Editing a minibinder against ribosomal protein bS20

The target was small ribosomal subunit protein bS20 from unclassified Candidatus Dependentiae.

Target sequence: MANTKSAKKNIRKSEQRRLVNASRRTAVKTSIKKVNVALEAGATKEVAEQLLRTVSAELGRAKSKGTIHRNAAARRMSRLAKKVAGAYATK

Starting minibinder: PSLDDMEDLQMDGISDAAQYLRDGMSVEEVVSLLADYLDSIKAKIAELSPEDREEARKFAEDMIQDHPEFQGVVDALFQ

Structure prediction before any mutation:
Amino acid sequence: MANTKSAKKNIRKSEQRRLVNASRRTAVKTSIKKVNVALEAGATKEVAEQLLRTVSAELGRAKSKGTIHRNAAARRMSRLAKKVAGAYATK
Amino acid sequence: PSLDDMEDLQMDGISDAAQYLRDGMSVEEVVSLLADYLDSIKAKIAELSPEDREEARKFAEDMIQDHPEFQGVVDALFQ
């Protein structure tokens, strides 16, 4: 295997990158949790939409850093946006 | 578990798997490194409703879209 030594170097580089990206993943998780907590607490539509914009920004950063594939980010954002819209829909 | 919890877990481990594959690790090496995580996720997938299970599968497939060699592992998670 031509890149056995390269594979070992790549593993160490991957682990360093993983540790740096852990905070990015945490930021995404925290932003999404804030939306869900706000919905459960009966927050106003304006507050929920502001929190949703924060989620969009955090997913954008994670996508740019390679932490999440762009299609996965879009799927997660779309589902959360639908949840927020449903919580405040005129019935 | 909620679908949000499942997607959080997938971001924790499947994104690491994708990074390891991008960096040249074989599928077998990645599965060995992440075995406990993959077992944990499979157990939680079994707890999902059929509708949530299908959505979780689509999310996982999007996460590994650039790494078709990992599809078999995703398939096994959602058996």

All structures here were predicted, and every verdict on binding was computed from them rather than measured.

The first variant carried D8N, in the binder's first helix, and outperformed the starting design in silico. Asp8 had rested against the target's Lys29 and formed a salt bridge with its Arg76. Asn8 kept both partners, with a hydrogen bond replacing the salt bridge. A neutral amide evidently sufficed here, perhaps because it eased crowding among the binder's nearby acids. This variant became the current lead.

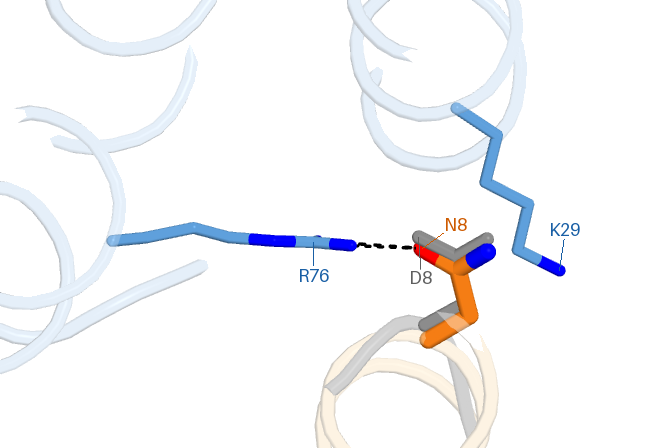
D8N beside target Lys29 and Arg76, with the old side chain in gray, the new one in orange and target residues in blue. Only one of the repeated predictions is pictured each time, with dashes for its possible hydrogen bonds; the text counts only contacts that most of the models share.

With D4E in the first helix and M63Q in the third, predicted affinity decreased sharply. Binder Asp4 had engaged target Asn36, Arg76 and Arg79, whereas the longer Glu4 kept only the hydrogen bond to Asn36. Gln63 still lay against target Ile68 and Ala72 and added a hydrogen bond to the backbone of His69, but it put a polar group where methionine had met nonpolar side chains. Either edit could have been responsible, and neither was kept.

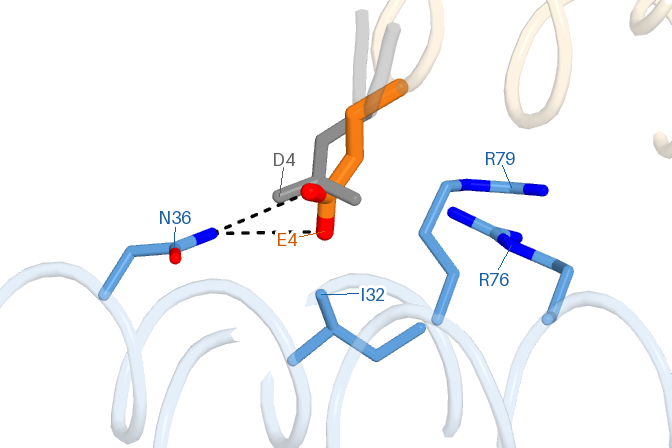
D4E with target Ile32, Asn36, Arg76 and Arg79.

The pairing of K44Q with M63Q was much less likely to bind than the current lead, by the model. Position 44, in the binder's second helix, had no consistent contact with the target as either residue. Gln63 only grazed target Ile68, His69 and Ala72, and binder Asp23 lost its hydrogen bond to target Ser14. The loss of methionine's hydrophobic packing was the likelier cause, although an indirect effect of K44Q could not be excluded.

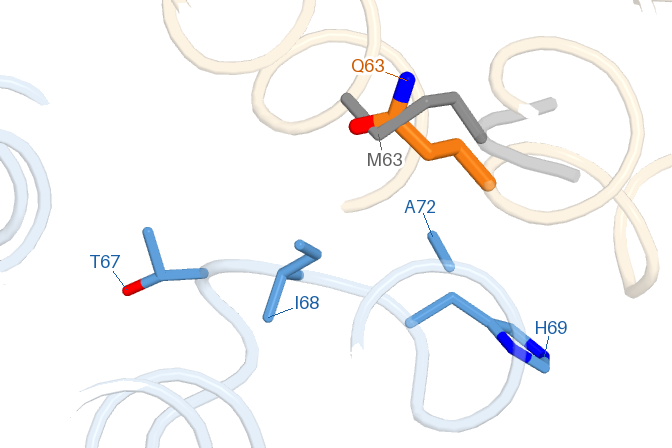
M63Q with target Thr67, Ile68, His69 and Ala72.

D12S and Y20V, both in the first helix, together had a strongly negative predicted effect. In the current lead, Asp12 formed a salt bridge with target Lys29, and Tyr20 leaned against target Ser14. The variant could not be placed on the target with confidence, so its contacts were unknown. Removing either the charge or the large ring might have been the cause.

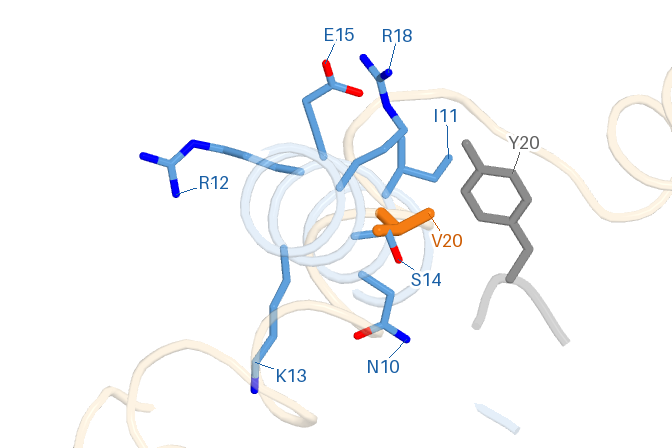
Y20V, overlaid on the earlier design's pose, with target residues including Ile11, Ser14 and Arg18.

After N8Q and S15N, predicted affinity was essentially unchanged. Binder Gln8 reproduced the contacts of Asn8 with target Lys29 and Arg76. Further along the helix, Asn15 settled against target Arg25 and Thr67, which serine had only brushed, and hydrogen-bonded to the Thr67 backbone. Losses elsewhere, including the salt bridge from binder Asp12 to target Lys29, may have offset this gain. The current lead was retained.

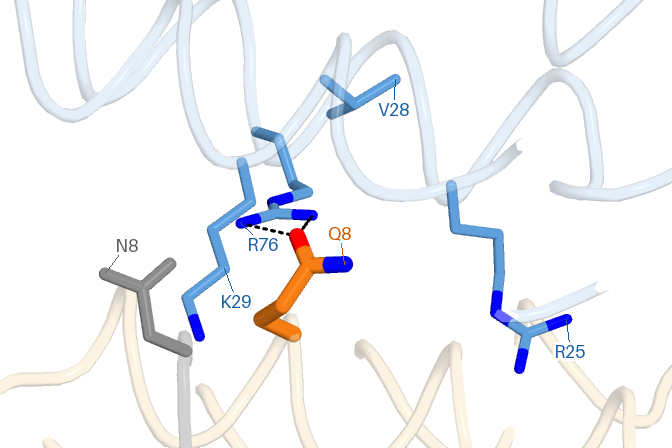
N8Q with target Arg25, Val28, Lys29 and Arg76.

The V27A variant performed about as well as the current lead in silico. Neither valine nor alanine at this second-helix position made lasting contact with the target, which probably explained the tolerance. A hydrogen bond from binder Arg22 to the backbone of target Gly66 disappeared at no apparent cost. The edit was not carried forward.

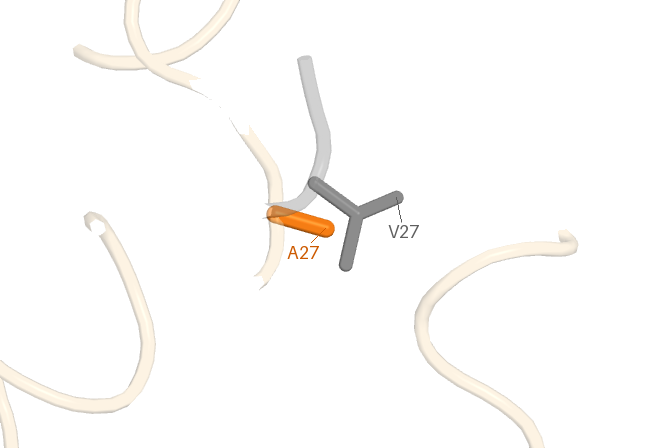
V27A, with no target residue near enough to be drawn.

R22I was expected to give a far weaker binder. Arg22, in the binder's first helix, had donated that hydrogen bond to target Gly66, which an isoleucine side chain cannot do, and the variant yielded no reliable model of the complex. Yet the bond had just proved dispensable, so the contacts did not explain the size of the decline.

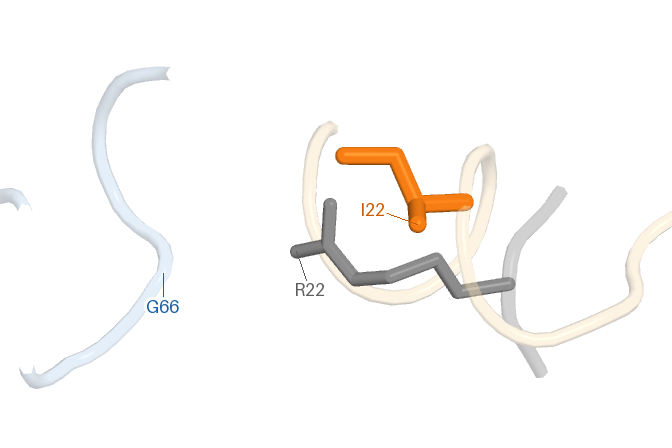
R22I, overlaid on the earlier design's pose, with target Gly66.

Combining D16N and Q19D increased predicted affinity. The edits moved a negative charge about one turn along the binder's first helix. Asp16 had touched target Arg18 and formed a salt bridge with Arg25, while Asn16 scarcely reached Arg25. Gln19 had merely rested against target Arg17, but Asp19 formed salt bridges with both Arg17 and Arg18. Binder Asp4 also gained a salt bridge to target Arg76. The carboxylate was plausibly better placed between neighboring arginines, though the edits were not tested separately. Both joined D8N in the current lead.

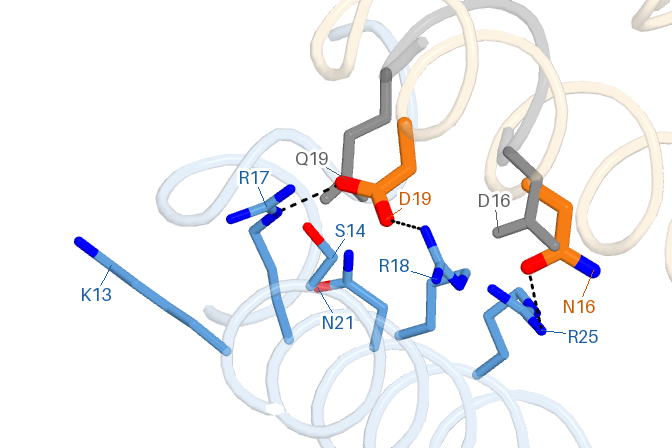
Q19D and D16N with target residues including Arg17, Arg18, Asn21 and Arg25.

A variant bearing D19Q and K58R underperformed the current lead in silico. In the binder's third helix, Arg58 lay against target Arg75 just as lysine had. Gln19 stayed beside target Arg17 but lost the salt bridges to it and to Arg18. This supported a role for the negative charge at position 19, although K58R might have contributed. Both edits were dropped.

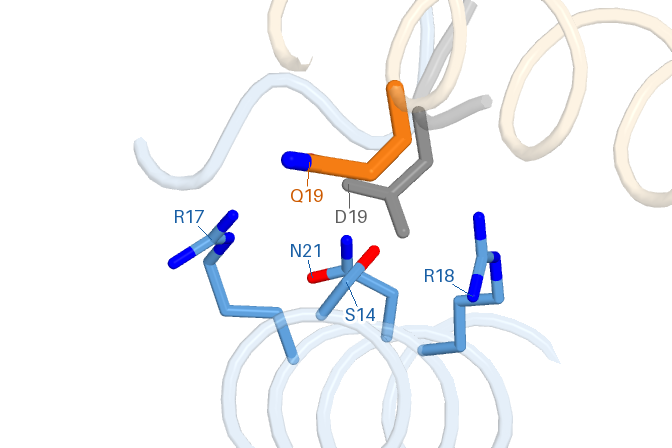
D19Q with target Ser14, Arg17, Arg18 and Asn21.

For L3Q, near the start of the first helix, the predicted effect was negative. Both leucine and glutamine rested against target Arg79, so a change of partners did not account for the result. Arginine has a hydrocarbon stem beneath its charged tip, and leucine may have been the better match for that surface.

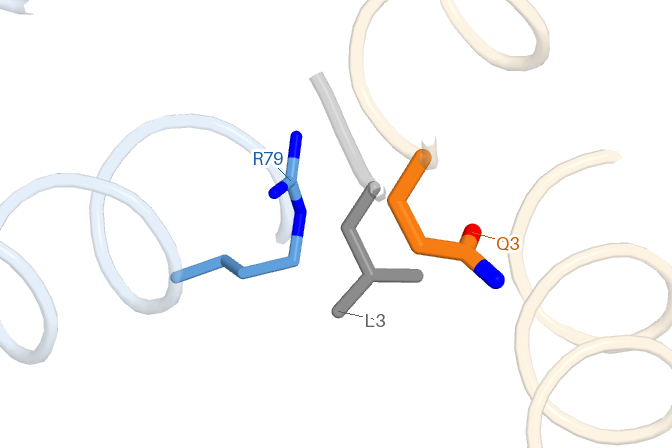
L3Q with target Arg79.

E7R made the design far less likely to bind, by the model. Glu7, in the binder's first helix, had lain along target Arg76 and formed salt bridges with it and with Arg79. No dependable placement was found for the variant. Reversing the charge presumably turned attraction into repulsion at this strongly basic patch.

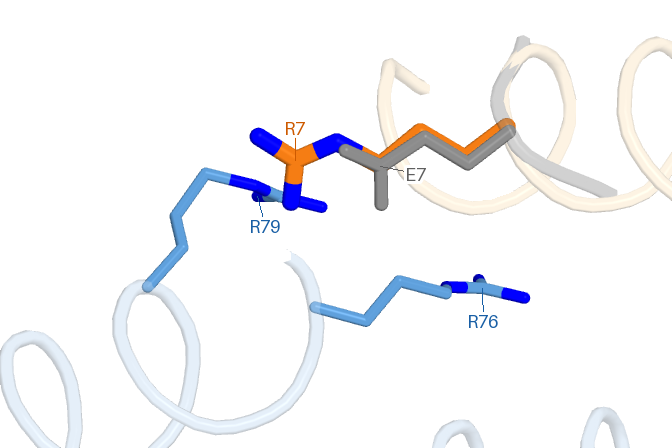
E7R, overlaid on the earlier design's pose, with target Arg76 and Arg79.

Predicted affinity decreased with D23N, at the end of the first helix. Binder Asp23 had combined a hydrogen bond to target Ser14 with salt bridges to Arg17 and Arg18. Asn23 preserved only the hydrogen bond, and binder Tyr20 lost contact with target Arg18. Because asparagine is nearly the same shape as aspartate, the comparison pointed to charge as the useful property. The same substitution that had helped at position 8 was unfavorable here.

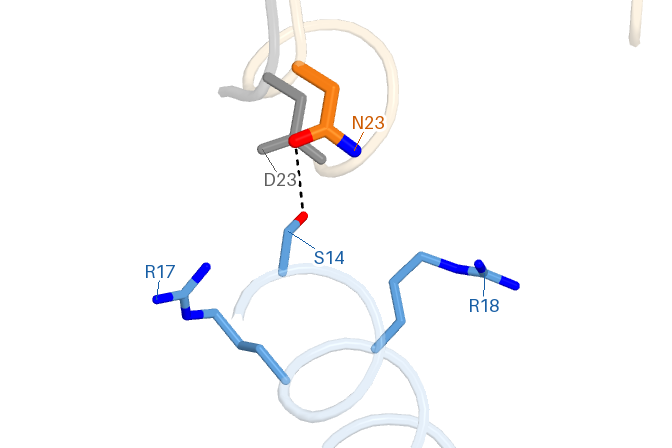
D23N with target Ser14, Arg17 and Arg18.

The D23F variant was also expected to be a weaker binder than the current lead. Its ring sat against target Ser14 but could supply neither the hydrogen bond nor the salt bridges of aspartate. Binder Asp19 and Tyr20 both lost touch with target Arg18, although Asp19 gained a hydrogen bond to target Asn21. With an amide and an aromatic ring both falling short, the missing negative charge was the simplest shared explanation.

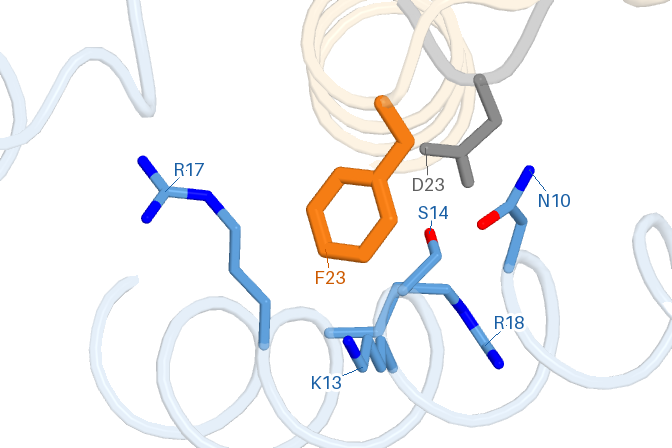
D23F with target residues including Ser14, Arg17 and Arg18.

Together, D19Q and M63Q underperformed by a wide margin in silico. Binder Gln19 exchanged the salt bridges with target Arg17 and Arg18 for a hydrogen bond to Asn21. Binder Gln63 lost target Ile68 and made only glancing contact with His69 and Ala72. Every variant containing M63Q had now fallen far behind, whatever its companion edit, which implicated Met63 even though it was never changed alone.

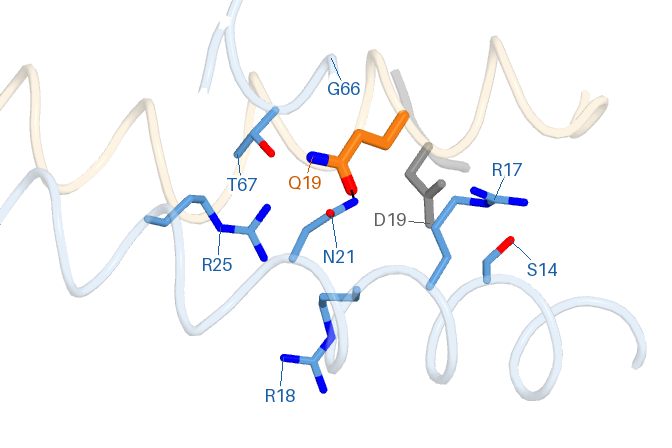
D19Q with target residues including Arg17, Arg18 and Asn21.

M11D lowered predicted affinity. From the middle of the binder's first helix, Met11 had reached target Val28 and Ile68 as well as Arg25 and Lys29. The shorter Asp11 touched only Arg25, without forming a salt bridge, and binder Asp4 lost its salt bridge to target Arg76. Even on so basic a target, an extra acid seemed a poor substitute for a long side chain covering a nonpolar patch.

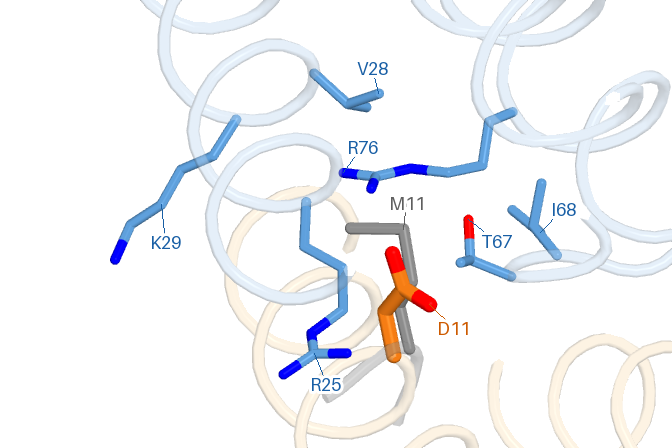
M11D with target residues including Arg25, Val28, Lys29 and Ile68.

With Y20H, the design was about as likely to bind as the current lead, by the model. Binder His20 lay against target Arg18 as tyrosine had, and added a hydrogen bond to it. Either flat ring apparently suited the arginine, and the extra bond brought no clear benefit. Tyr20 was retained.

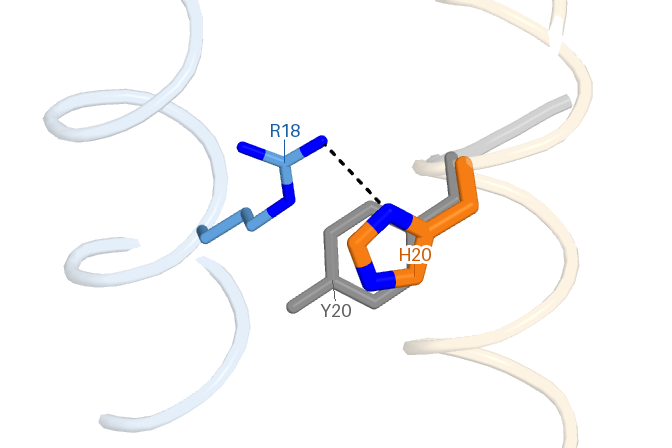
Y20H with target Arg18.

The predicted effect of D4E with N8D was strongly negative. Binder Asp8 regained its original salt bridge to target Arg76, but Glu4 only skimmed target Asn36, Arg76, Arg79 and Lys83, losing the hydrogen bonds and salt bridges of Asp4. Undoing the earlier favorable edit probably accounted for part of the decline. Still, both variants containing Glu4 had fared very poorly, suggesting that its extra length was a bad fit.

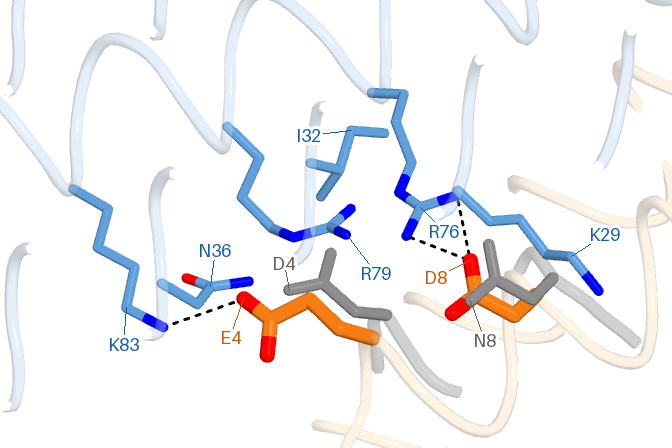
D4E and N8D with target residues including Lys29, Asn36, Arg76 and Arg79.

D4S and Y20F left predicted affinity about where it was. Binder Phe20 kept the ring contact with target Arg18. Binder Ser4 gave up the salt bridges and the bond to target Asn36, but held target Arg76 through hydrogen bonds, including the backbone-mediated one seen with aspartate. Unless the edits offset each other, a short polar side chain mattered more than charge at position 4. Neither edit was adopted.

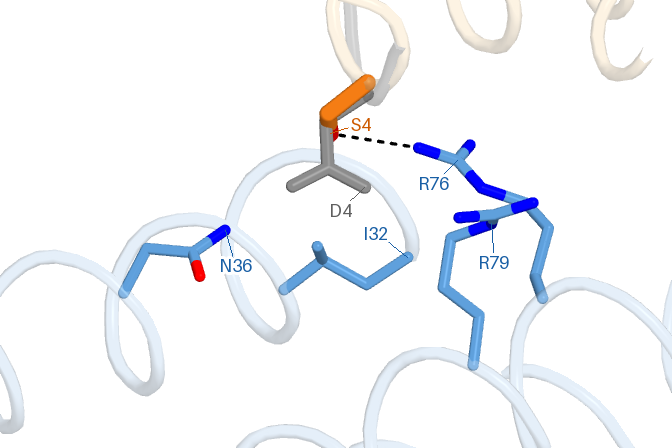
D4S with target Ile32, Asn36, Arg76 and Arg79.

The best design overall carried D8N, D16N and Q19D. It was expected to be a stronger binder than the starting design, and its interface was predicted with confidence.

Final sequence: PSLDDMENLQMDGISNAADYLRDGMSVEEVVSLLADYLDSIKAKIAELSPEDREEARKFAEDMIQDHPEFQGVVDALFQ

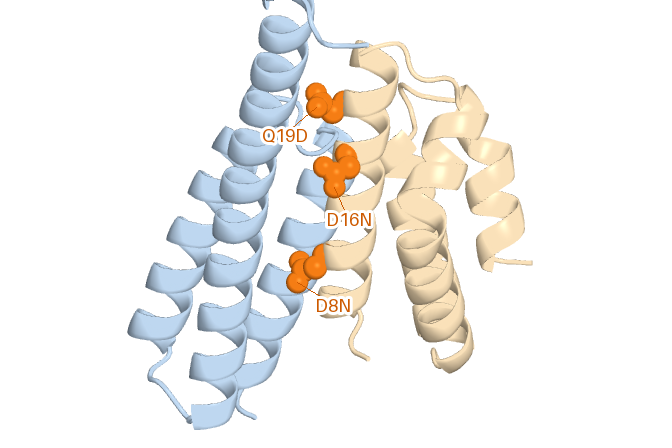
The final complex, with the target in pale blue, the binder in pale orange and the side chains that differ from the start as orange spheres.

For this target, the predictions favored acids placed at specific arginines: binder Glu7 against target Arg76 and Arg79, and binder Asp19 and Asp23 against target Arg17 and Arg18. They also favored hydrophobic side chains, with binder Met11 over target Val28 and Ile68, Met63 over target Ile68 and Ala72, and Leu3 beside target Arg79. Binder Phe59, Glu55 and Asp62 contacted the target around Arg75, but were never varied.

Elsewhere on the binder, the predictions favored a neutral amide at position 8, a short polar residue at 4 and an aromatic ring at 20, along with keeping Arg22 and, less certainly, Asp12. The edits to avoid were those that reversed the charge at 7, removed it at 19 or 23, put polar groups at the hydrophobic positions, or probably those that lengthened the side chain at 4. Where a negative charge sat appeared to matter more than how many the binder carried.